User: Which surface of the Flavobacteriaceae preprotein translocase subunit SecB does this nanobody cover?

Target: MKPIDKLVMKRKVFSDDLIIHSQTIKSLVYFDLPEKDFDISQCDLSFNILRHKENERDFKVQLFLQLEMFKIIVEGHYEVSDKIDKDQSNKIIEIAGLTTLIPFLRHSILNVTSGTKEGGIHLPLINLNNLIKNQMEENKSKPKPKKKTDPKTKSSTKSKKPE

Starting nanobody: QVQLQESGGGLVQAGGSLRLSCAASGSEFDIPVMGWYRQAPGKEREFVAAINLGGNTKYADSVKGRFTISRDNAKNTVYLQMNSLKPEDTAVYYCAVALDFKEPPEYWGQGTQVTVSS

A model of the two together, with the target as the first chain:
């Protein structure tokens, strides 16, 4: 190592905060539905984080993407480095787990659809904050809102109405 | 790899209640979806209820309002509280686990008999 290289501080470009053990396709379904448009922007996209029961640094992330004619489930198996404080592990799990798995999902979709009449589908940019927020609202399972009825327009619409 | 053990089945009079339990072992991770199916003699196995990690639930129309599914994520255990039982609920009840609500179950339990006498 030359003396001048010792004086030049280089930012470390690879992080060892997160270890990627594997990324795999768990499920893949495609149907050629001639009367339906393949519009990836209309997909349902969701995720799970699965924690190891005895090692809080060991986890899996799953991404679920679904349209009427297409479904793909991908899963990443990860480990947070023991050099990272436990307080920071939750931030790393949610952010780094998703951000490392999304490129795998994107590649998998492009690869599979390149052989279809669709000719290679490019997954749009994902707003990660919105993905997480939407998932959090669904997971809280708010009580199903009661079917709202207009007091004056629904006349006789309660338990006496046909349901 | 995942092993499912049901318990809590039995004989009960119509209008009665039972609580089924199913513990999953052999999985080192959280289980995404746990649920219940049932099969009466001479009939196809049918969906009853399922619950995901976030607590979202799905029910067959024939059991809505009478059955309640819940889970203990720390124990990988799912429960089915069955109230207002009818003779039509008589079946072998199977515990199942899946990646998602819309995915076919990956693993099944051996089943527990529920018999509702009139």
């Amino acid at each position: 190592m030359k003396p001048i290289d010792k004086l030049v501080m280089k930012r470390k470009v690879f992080s060892d905060d997160l270890i990627i053990h594997s990324q795999t396709i768990k499920s893949l379904v495609y149907f050629d539905l001639p009367e339906k448009d393949f519009d990836i922007s209309q997909c349902d996209l969701s995720f799970n984080i699965l924690r190891h029961k005895e090692n809080e640094r060991d986890f899996k992330v799953q991404l679920f993407l679904q349209l009427e004619m297409f479904k793909i489930i991908v899963e990443g198996h990860y480990e947070v480095s023991d050099k990272i404080d436990k307080d920071q592990s939750n931030k790393i799990i949610e952010i780094a787990g998703l951000t490392t798995l999304i490129p795998f999902l994107r590649h998998s979709i492009l690869n599979v659809t390149s052989g279809t009449k669709e000719g290679g589908i490019h997954l749009p940019l994902i707003n990660l904050n919105n993905l997480i927020k939407n998932q959090m609202e669904e997971n809280k399972s708010k009580p199903k809102p009661k079917k709202k009825t207009d007091p004056k327009t629904k006349s006789s619409t309660k338990s006496k109405k046909p349901e | 790899q995942v092993q499912l053990q049901e318990s809590g089945g039995g004989l009960v009079q119509a209008g009665g209640s039972l609580r089924l339990s199913c513990a999953a072992s052999g999985s080192e991770f959280d289980i995404p979806v746990m649920g219940w199916y049932r099969q009466a003699p001479g009939k196809e196995r049918e969906f009853v209820a399922a619950i995901n990690l976030g607590g979202n639930t799905k029910y067959a129309d024939s059991v809505k309002g009478r059955f309640t599914i819940s889970r203990d994520n720390a124990k990988n255990t799912v429960y089915l509280q069955m109230n207002s039982l009818k003779p039509e609920d008589t079946a072998v009840y199977y515990c199942a686990v899946a990646l998602d609500f819309k995915e076919p179950p990956e693993y099944w339990g051996q089943g527990t008999q529920v018999t509702v006498s009139s």

Model: Mostly strands and an adjoining loop. CDR1 lies along target residues L50 to K53, while CDR3 reaches target K26, F64 and I73. Numbering is sequential along each chain, not an antibody scheme. All structures and binding outcomes here are computed, not measured. The starting nanobody is the first baseline.

User: Binder F29 rests against target L50, H52, D58 to K60 and H77; binder E103 salt-bridges target K71. Does the F29L/E103L mutant bind less or more avidly?

Model: Far less avidly, by prediction, with no reliable pose. Losing the ring, the charge or both may be responsible.

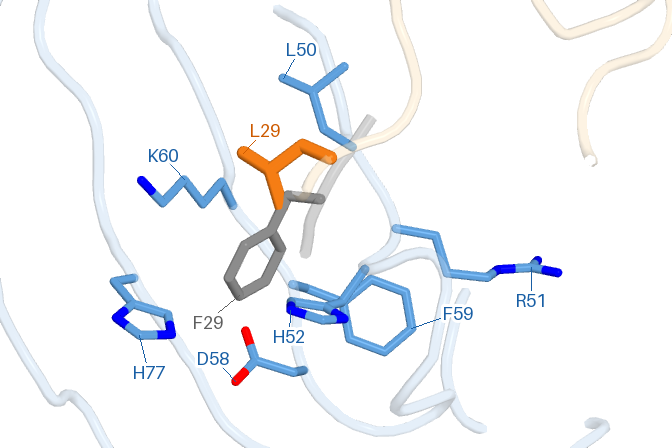
F29L, with the old side chain gray, the new one orange, and target residues including L50, H52 and K60 blue. Each close-up shows one of several predicted models, with close polar atoms joined by dashes; the text counts only contacts that most of the models share.

User: Binder L53 contacts target L50, and binder N56 grazes target E138 and N139. Does L53R/N56D hold on as well?

Model: No, it is predicted to hold less well. Its placement is uncertain, but aspartate may be unwelcome near the target's acidic E138.

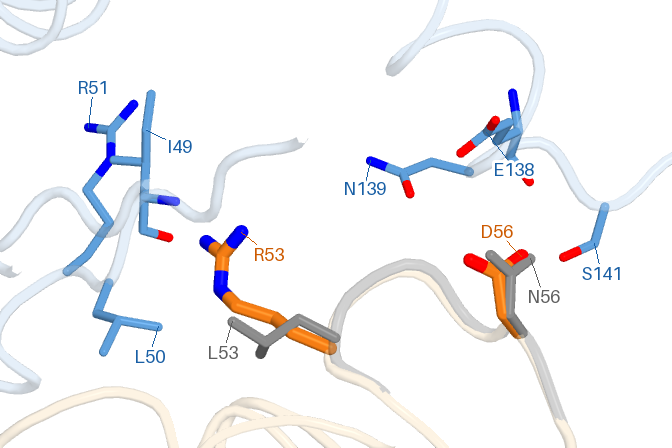
L53R and N56D laid onto the earlier pose, near target L50, E138 and N139.

User: Binder P32 touches target L50, and binder E103 meets target S27, K71 and I73. Does P32L/E103G make a weaker binder?

Model: Yes, a much weaker one in the model, without a dependable pose. Removing proline and adding glycine could each loosen a loop.

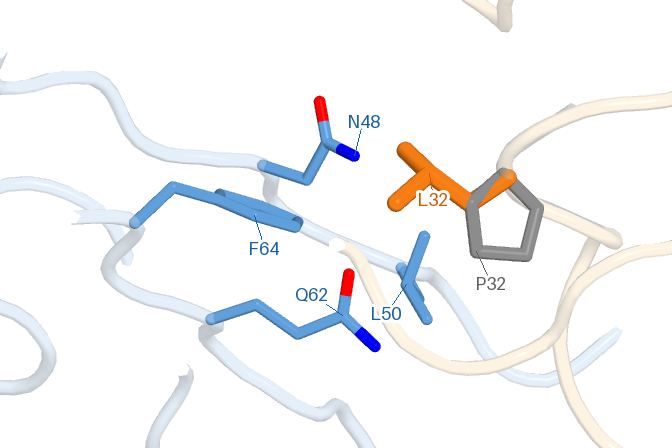
P32L laid onto the earlier pose, near target N48, L50 and Q62.

User: Binder D30 hydrogen-bonds to the target's R51 backbone and salt-bridges its K53; binder E103 pairs with target K71. How does D30R/E103D look?

Model: Poor: predicted binding deteriorates sharply, and no clear pose emerges. Arginine may repel target K53, though the shortened acid could also matter.

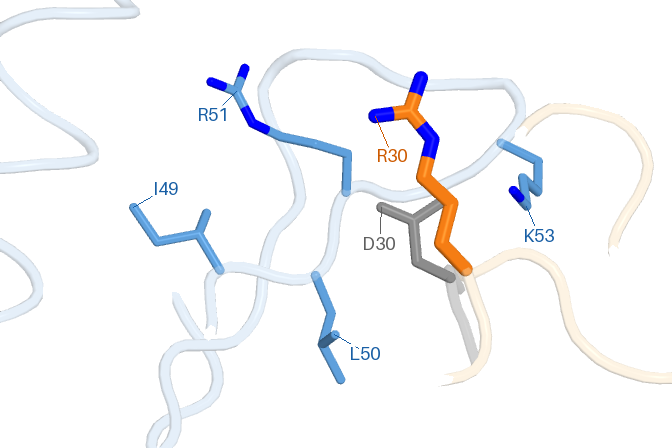
D30R laid onto the earlier pose, near target R51 and K53.

User: Binder F29 and L53 both lean on target L50. What affinity change is expected for F29L/L53K?

Model: A large predicted decrease. The placement is unreliable, so poorer hydrophobic cover of that leucine is only a guess.

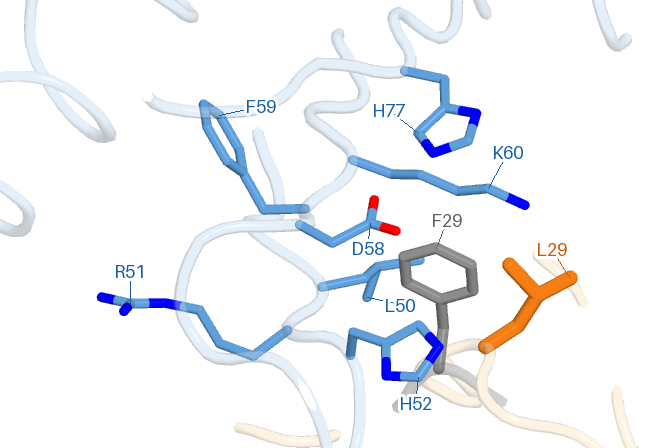
F29L laid onto the earlier pose, near target L50, H52 and F59.

User: F29T/L99M replaces that same ring and a leucine touching target K26. Does it bind less or more avidly?

Model: Less avidly, the model says. The binder shifts: its T29 touches only target R51, and its M99 meets target N48 and F64. Threonine is probably too small to replace the ring.

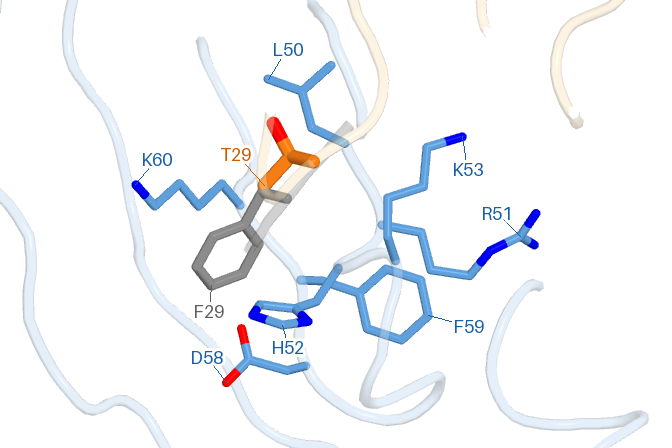
F29T beside target L50, R51 and H52.

User: Binder D30 pairs with target K53, and binder P32 sits on target L50. Does D30N/P32V hold on as well?

Model: No, its predicted hold is far poorer, with no trustworthy pose. The loop may need the charge, proline's stiffness or both.

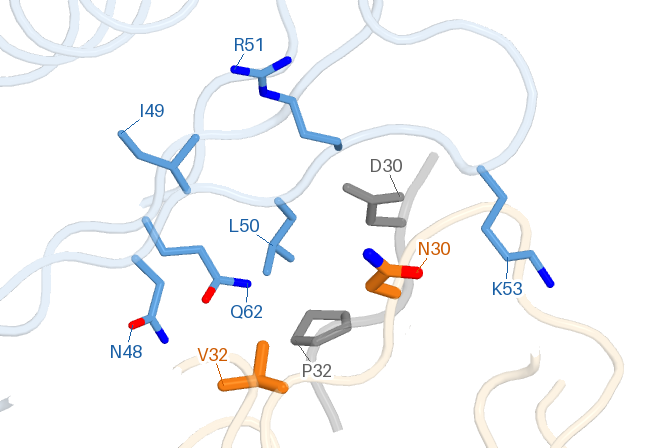
D30N and P32V beside target L50, R51 and K53.

User: Binder G54 brushes target N139, and binder L99 contacts target K26. Is G54R/L99M weaker?

Model: Not weaker; it is predicted to be stronger, and becomes the baseline. In a shifted pose, binder R54 hydrogen-bonds to target N48 and, through its backbone, N139. Binder M99 meets target F64, and binder K102 salt-bridges target D44. Arginine's reach may help, but neither edit is tested alone.

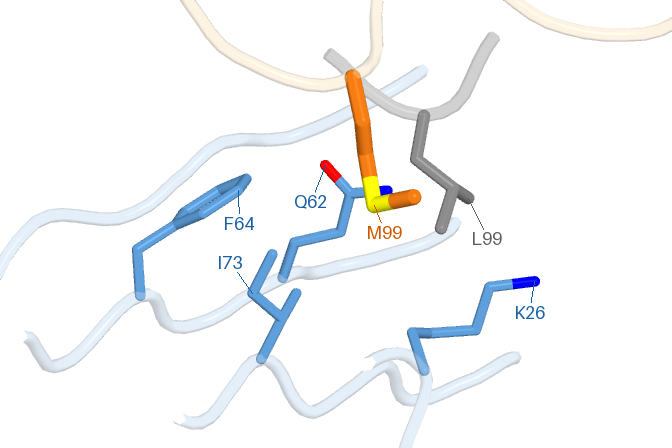
L99M beside target K26, Q62, F64 and I73.

User: Binder E28 touches target H52 and bonds backbone to backbone with target K53; binder L53 now skims target I49 and L50. How does E28N/L53R look?

Model: Poor: modelled binding deteriorates. Binder N28 keeps those contacts and R53 bonds to the target's I49 backbone, but binder F29 slips off target L50, which may outweigh the new bond.

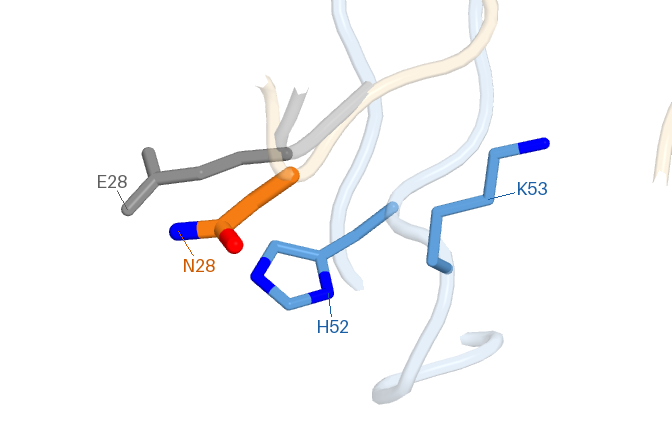
E28N beside target H52 and K53.

User: Binder F29 nestles among target L50 to H52 and D58 to K60, while binder F101 has no lasting contact. What affinity change is expected for F29L/F101I?

Model: A large computed decrease, without a credible pose. This third setback involving F29L suggests leucine substitutes poorly for the ring.

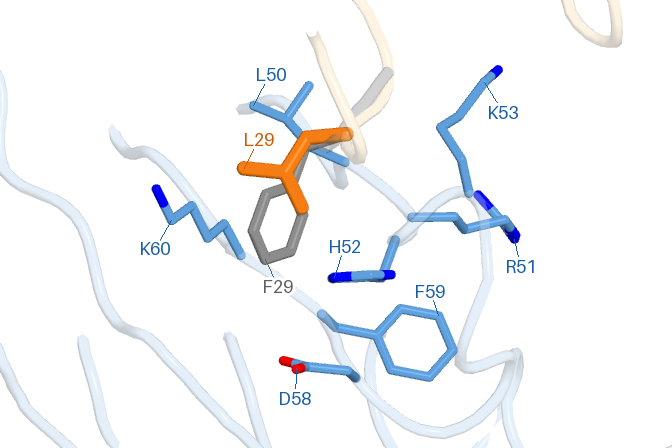
F29L laid onto the earlier pose, near target L50, H52 and K60.

User: Binder E28 lies against target H52, and binder E103 against target K71 and I73. Does E28W/E103I bind less or more avidly?

Model: Less avidly, by prediction. Binder W28 adds contact with target E54, while binder I103 keeps target I73 but loses the salt bridge, a plausible cost.

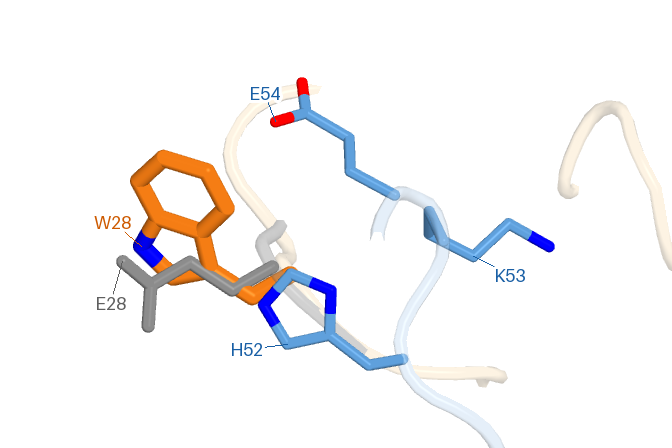
E28W beside target H52, K53 and E54.

User: E28D/T57V shortens the acid beside target H52 and replaces a threonine with no stable contact. Does it hold on as well?

Model: Yes, about as well in the model, so the baseline stays. Binder D28 keeps its predecessor's contacts, and V57 only grazes target E163. The backbone bond to target K53 presumably doesn't depend on side-chain length.

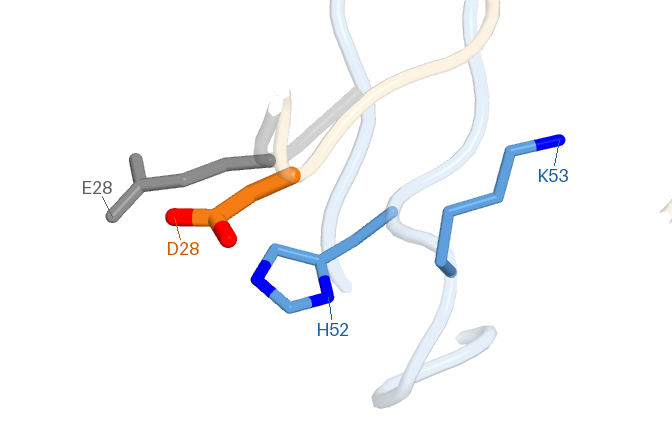
E28D beside target H52 and K53.

User: Binder S27 just brushes target K53, and binder V33 has no consistent partner. Is S27I/V33F weaker?

Model: Not weaker; it is predicted to be far stronger, and becomes the baseline. Binder I27 merely skims target K53, and binder F33 target N48 and E163. However, the binder shifts: its F101 settles onto target S46 and F47, and its M99 backbone bonds to target Q62, though the bridge to target D44 goes. The benefit may be indirect, through repositioning CDR3.

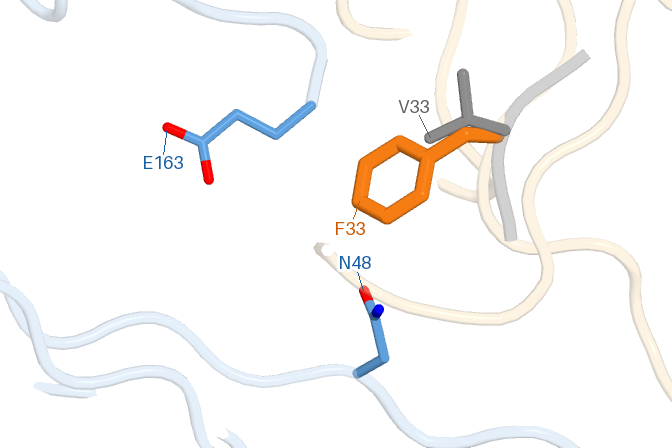
V33F beside target N48 and E163.

User: Binder F29 occupies the target's patch around L50 and F59, and binder D30 grips target R51 and K53. How does F29Y/D30N look?

Model: Poor: predicted binding declines. Binder Y29 hydrogen-bonds to target D58 and H77, but binder N30 retains only its backbone bond to target R51. Losing the salt bridge may outweigh the hydroxyl's bonds.

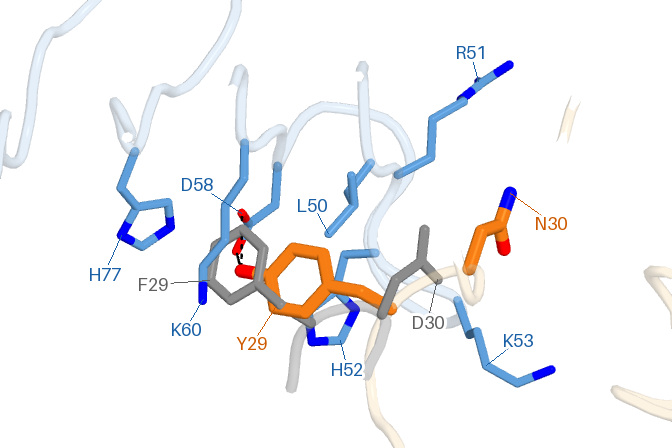
F29Y and D30N beside target R51, K53, D58 and H77.

User: Binder A50 touches target P162, and binder N56 meets target E138 and N139. What affinity change is expected for A50I/N56Q?

Model: None to speak of is predicted, and the baseline stays. Binder I50 loses its contact, while Q56 bonds to the target's Q135 backbone. This edge seems tolerant.

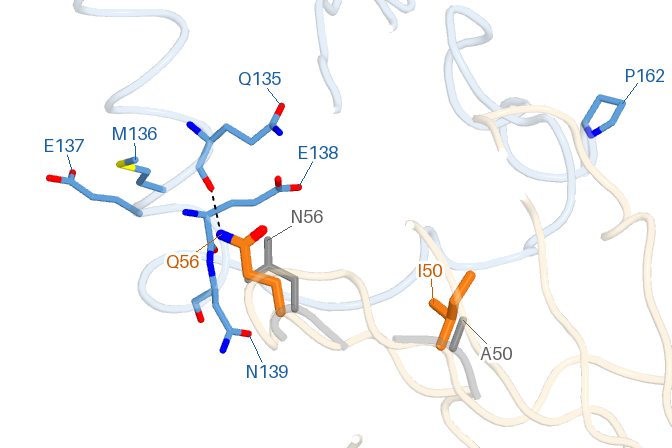
A50I and N56Q beside target Q135, N139 and P162.

User: Binder D30 engages target L50, R51 and K53; binder R54 now rests on target Q135 and N139. Does D30G/R54Y bind less or more avidly?

Model: Far less avidly, as modelled. Neither new residue keeps a steady contact, and binder framework residues N73 and N76 release target K53. Glycine may unsettle the pairing of CDR1 with the target strand.

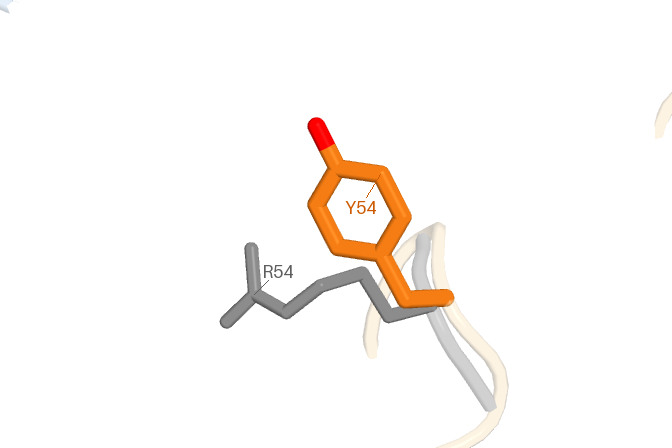
R54Y, with the old binder laid onto the new pose.

User: Binder F101 now covers target S46 to N48, Q62, F64 and I73, with binder F29 in its usual patch. Does F29Y/F101D hold on as well?

Model: No, it is expected to hold less well. Binder Y29 again bonds to target D58 and H77, but binder D101 only touches target F64 and makes a backbone bond to target K71. A small acid probably suits this partly hydrophobic surface poorly.

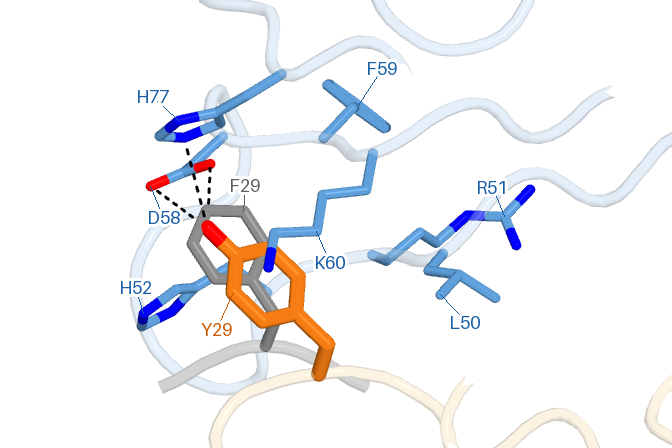
F29Y beside target H52, D58 and H77.

User: F29W/F101L replaces the same rings, on the target's L50 and F64 patches respectively. Is this mutant weaker?

Model: Yes, much weaker by prediction. Binder W29 keeps the old contacts and adds target H77, while binder L101 retreats to target F64 and K71. Lost aromatic coverage may hurt, but the contacts don't explain why the drop exceeds the previous mutant's.

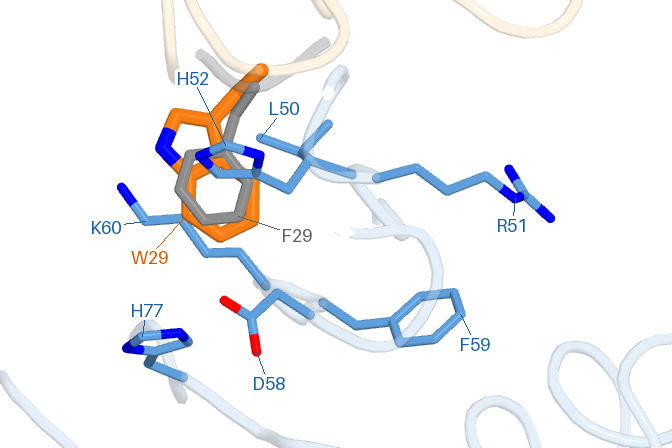
F29W beside target L50, H52 and H77.

User: Which design is best overall, and what does this target want?

Model: The baseline carrying S27I, V33F, G54R and L99M is predicted to bind far better than the start, with a confidently modelled interface.

Its sequence: QVQLQESGGGLVQAGGSLRLSCAASGIEFDIPFMGWYRQAPGKEREFVAAINLRGNTKYADSVKGRFTISRDNAKNTVYLQMNSLKPEDTAVYYCAVAMDFKEPPEYWGQGTQVTVSS

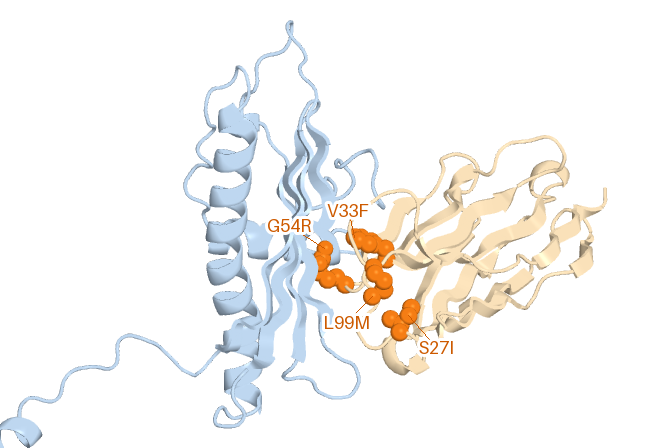
The final complex, target pale blue and binder pale orange, with side chains that differ from the start as orange spheres.

Because edits come in pairs, individual preferences are inferences. The predictions favor phenylalanine at binder 29, against target L50, H52 and F59, and at binder 101, across target F47, F64 and I73. They favor aspartate at binder 30, bonding to target R51 and K53, with proline kept at binder 32. Binder I27 with F33, and R54 with M99, are favored as pairs, perhaps partly for how they seat the loops.

Binder positions 50, 56 and 57 tolerate some change, as does 28 when it stays acidic. The predictions argue against replacing either phenylalanine, even with another aromatic, removing the acid at binder 30 or 103, or putting a positive charge at binder 53.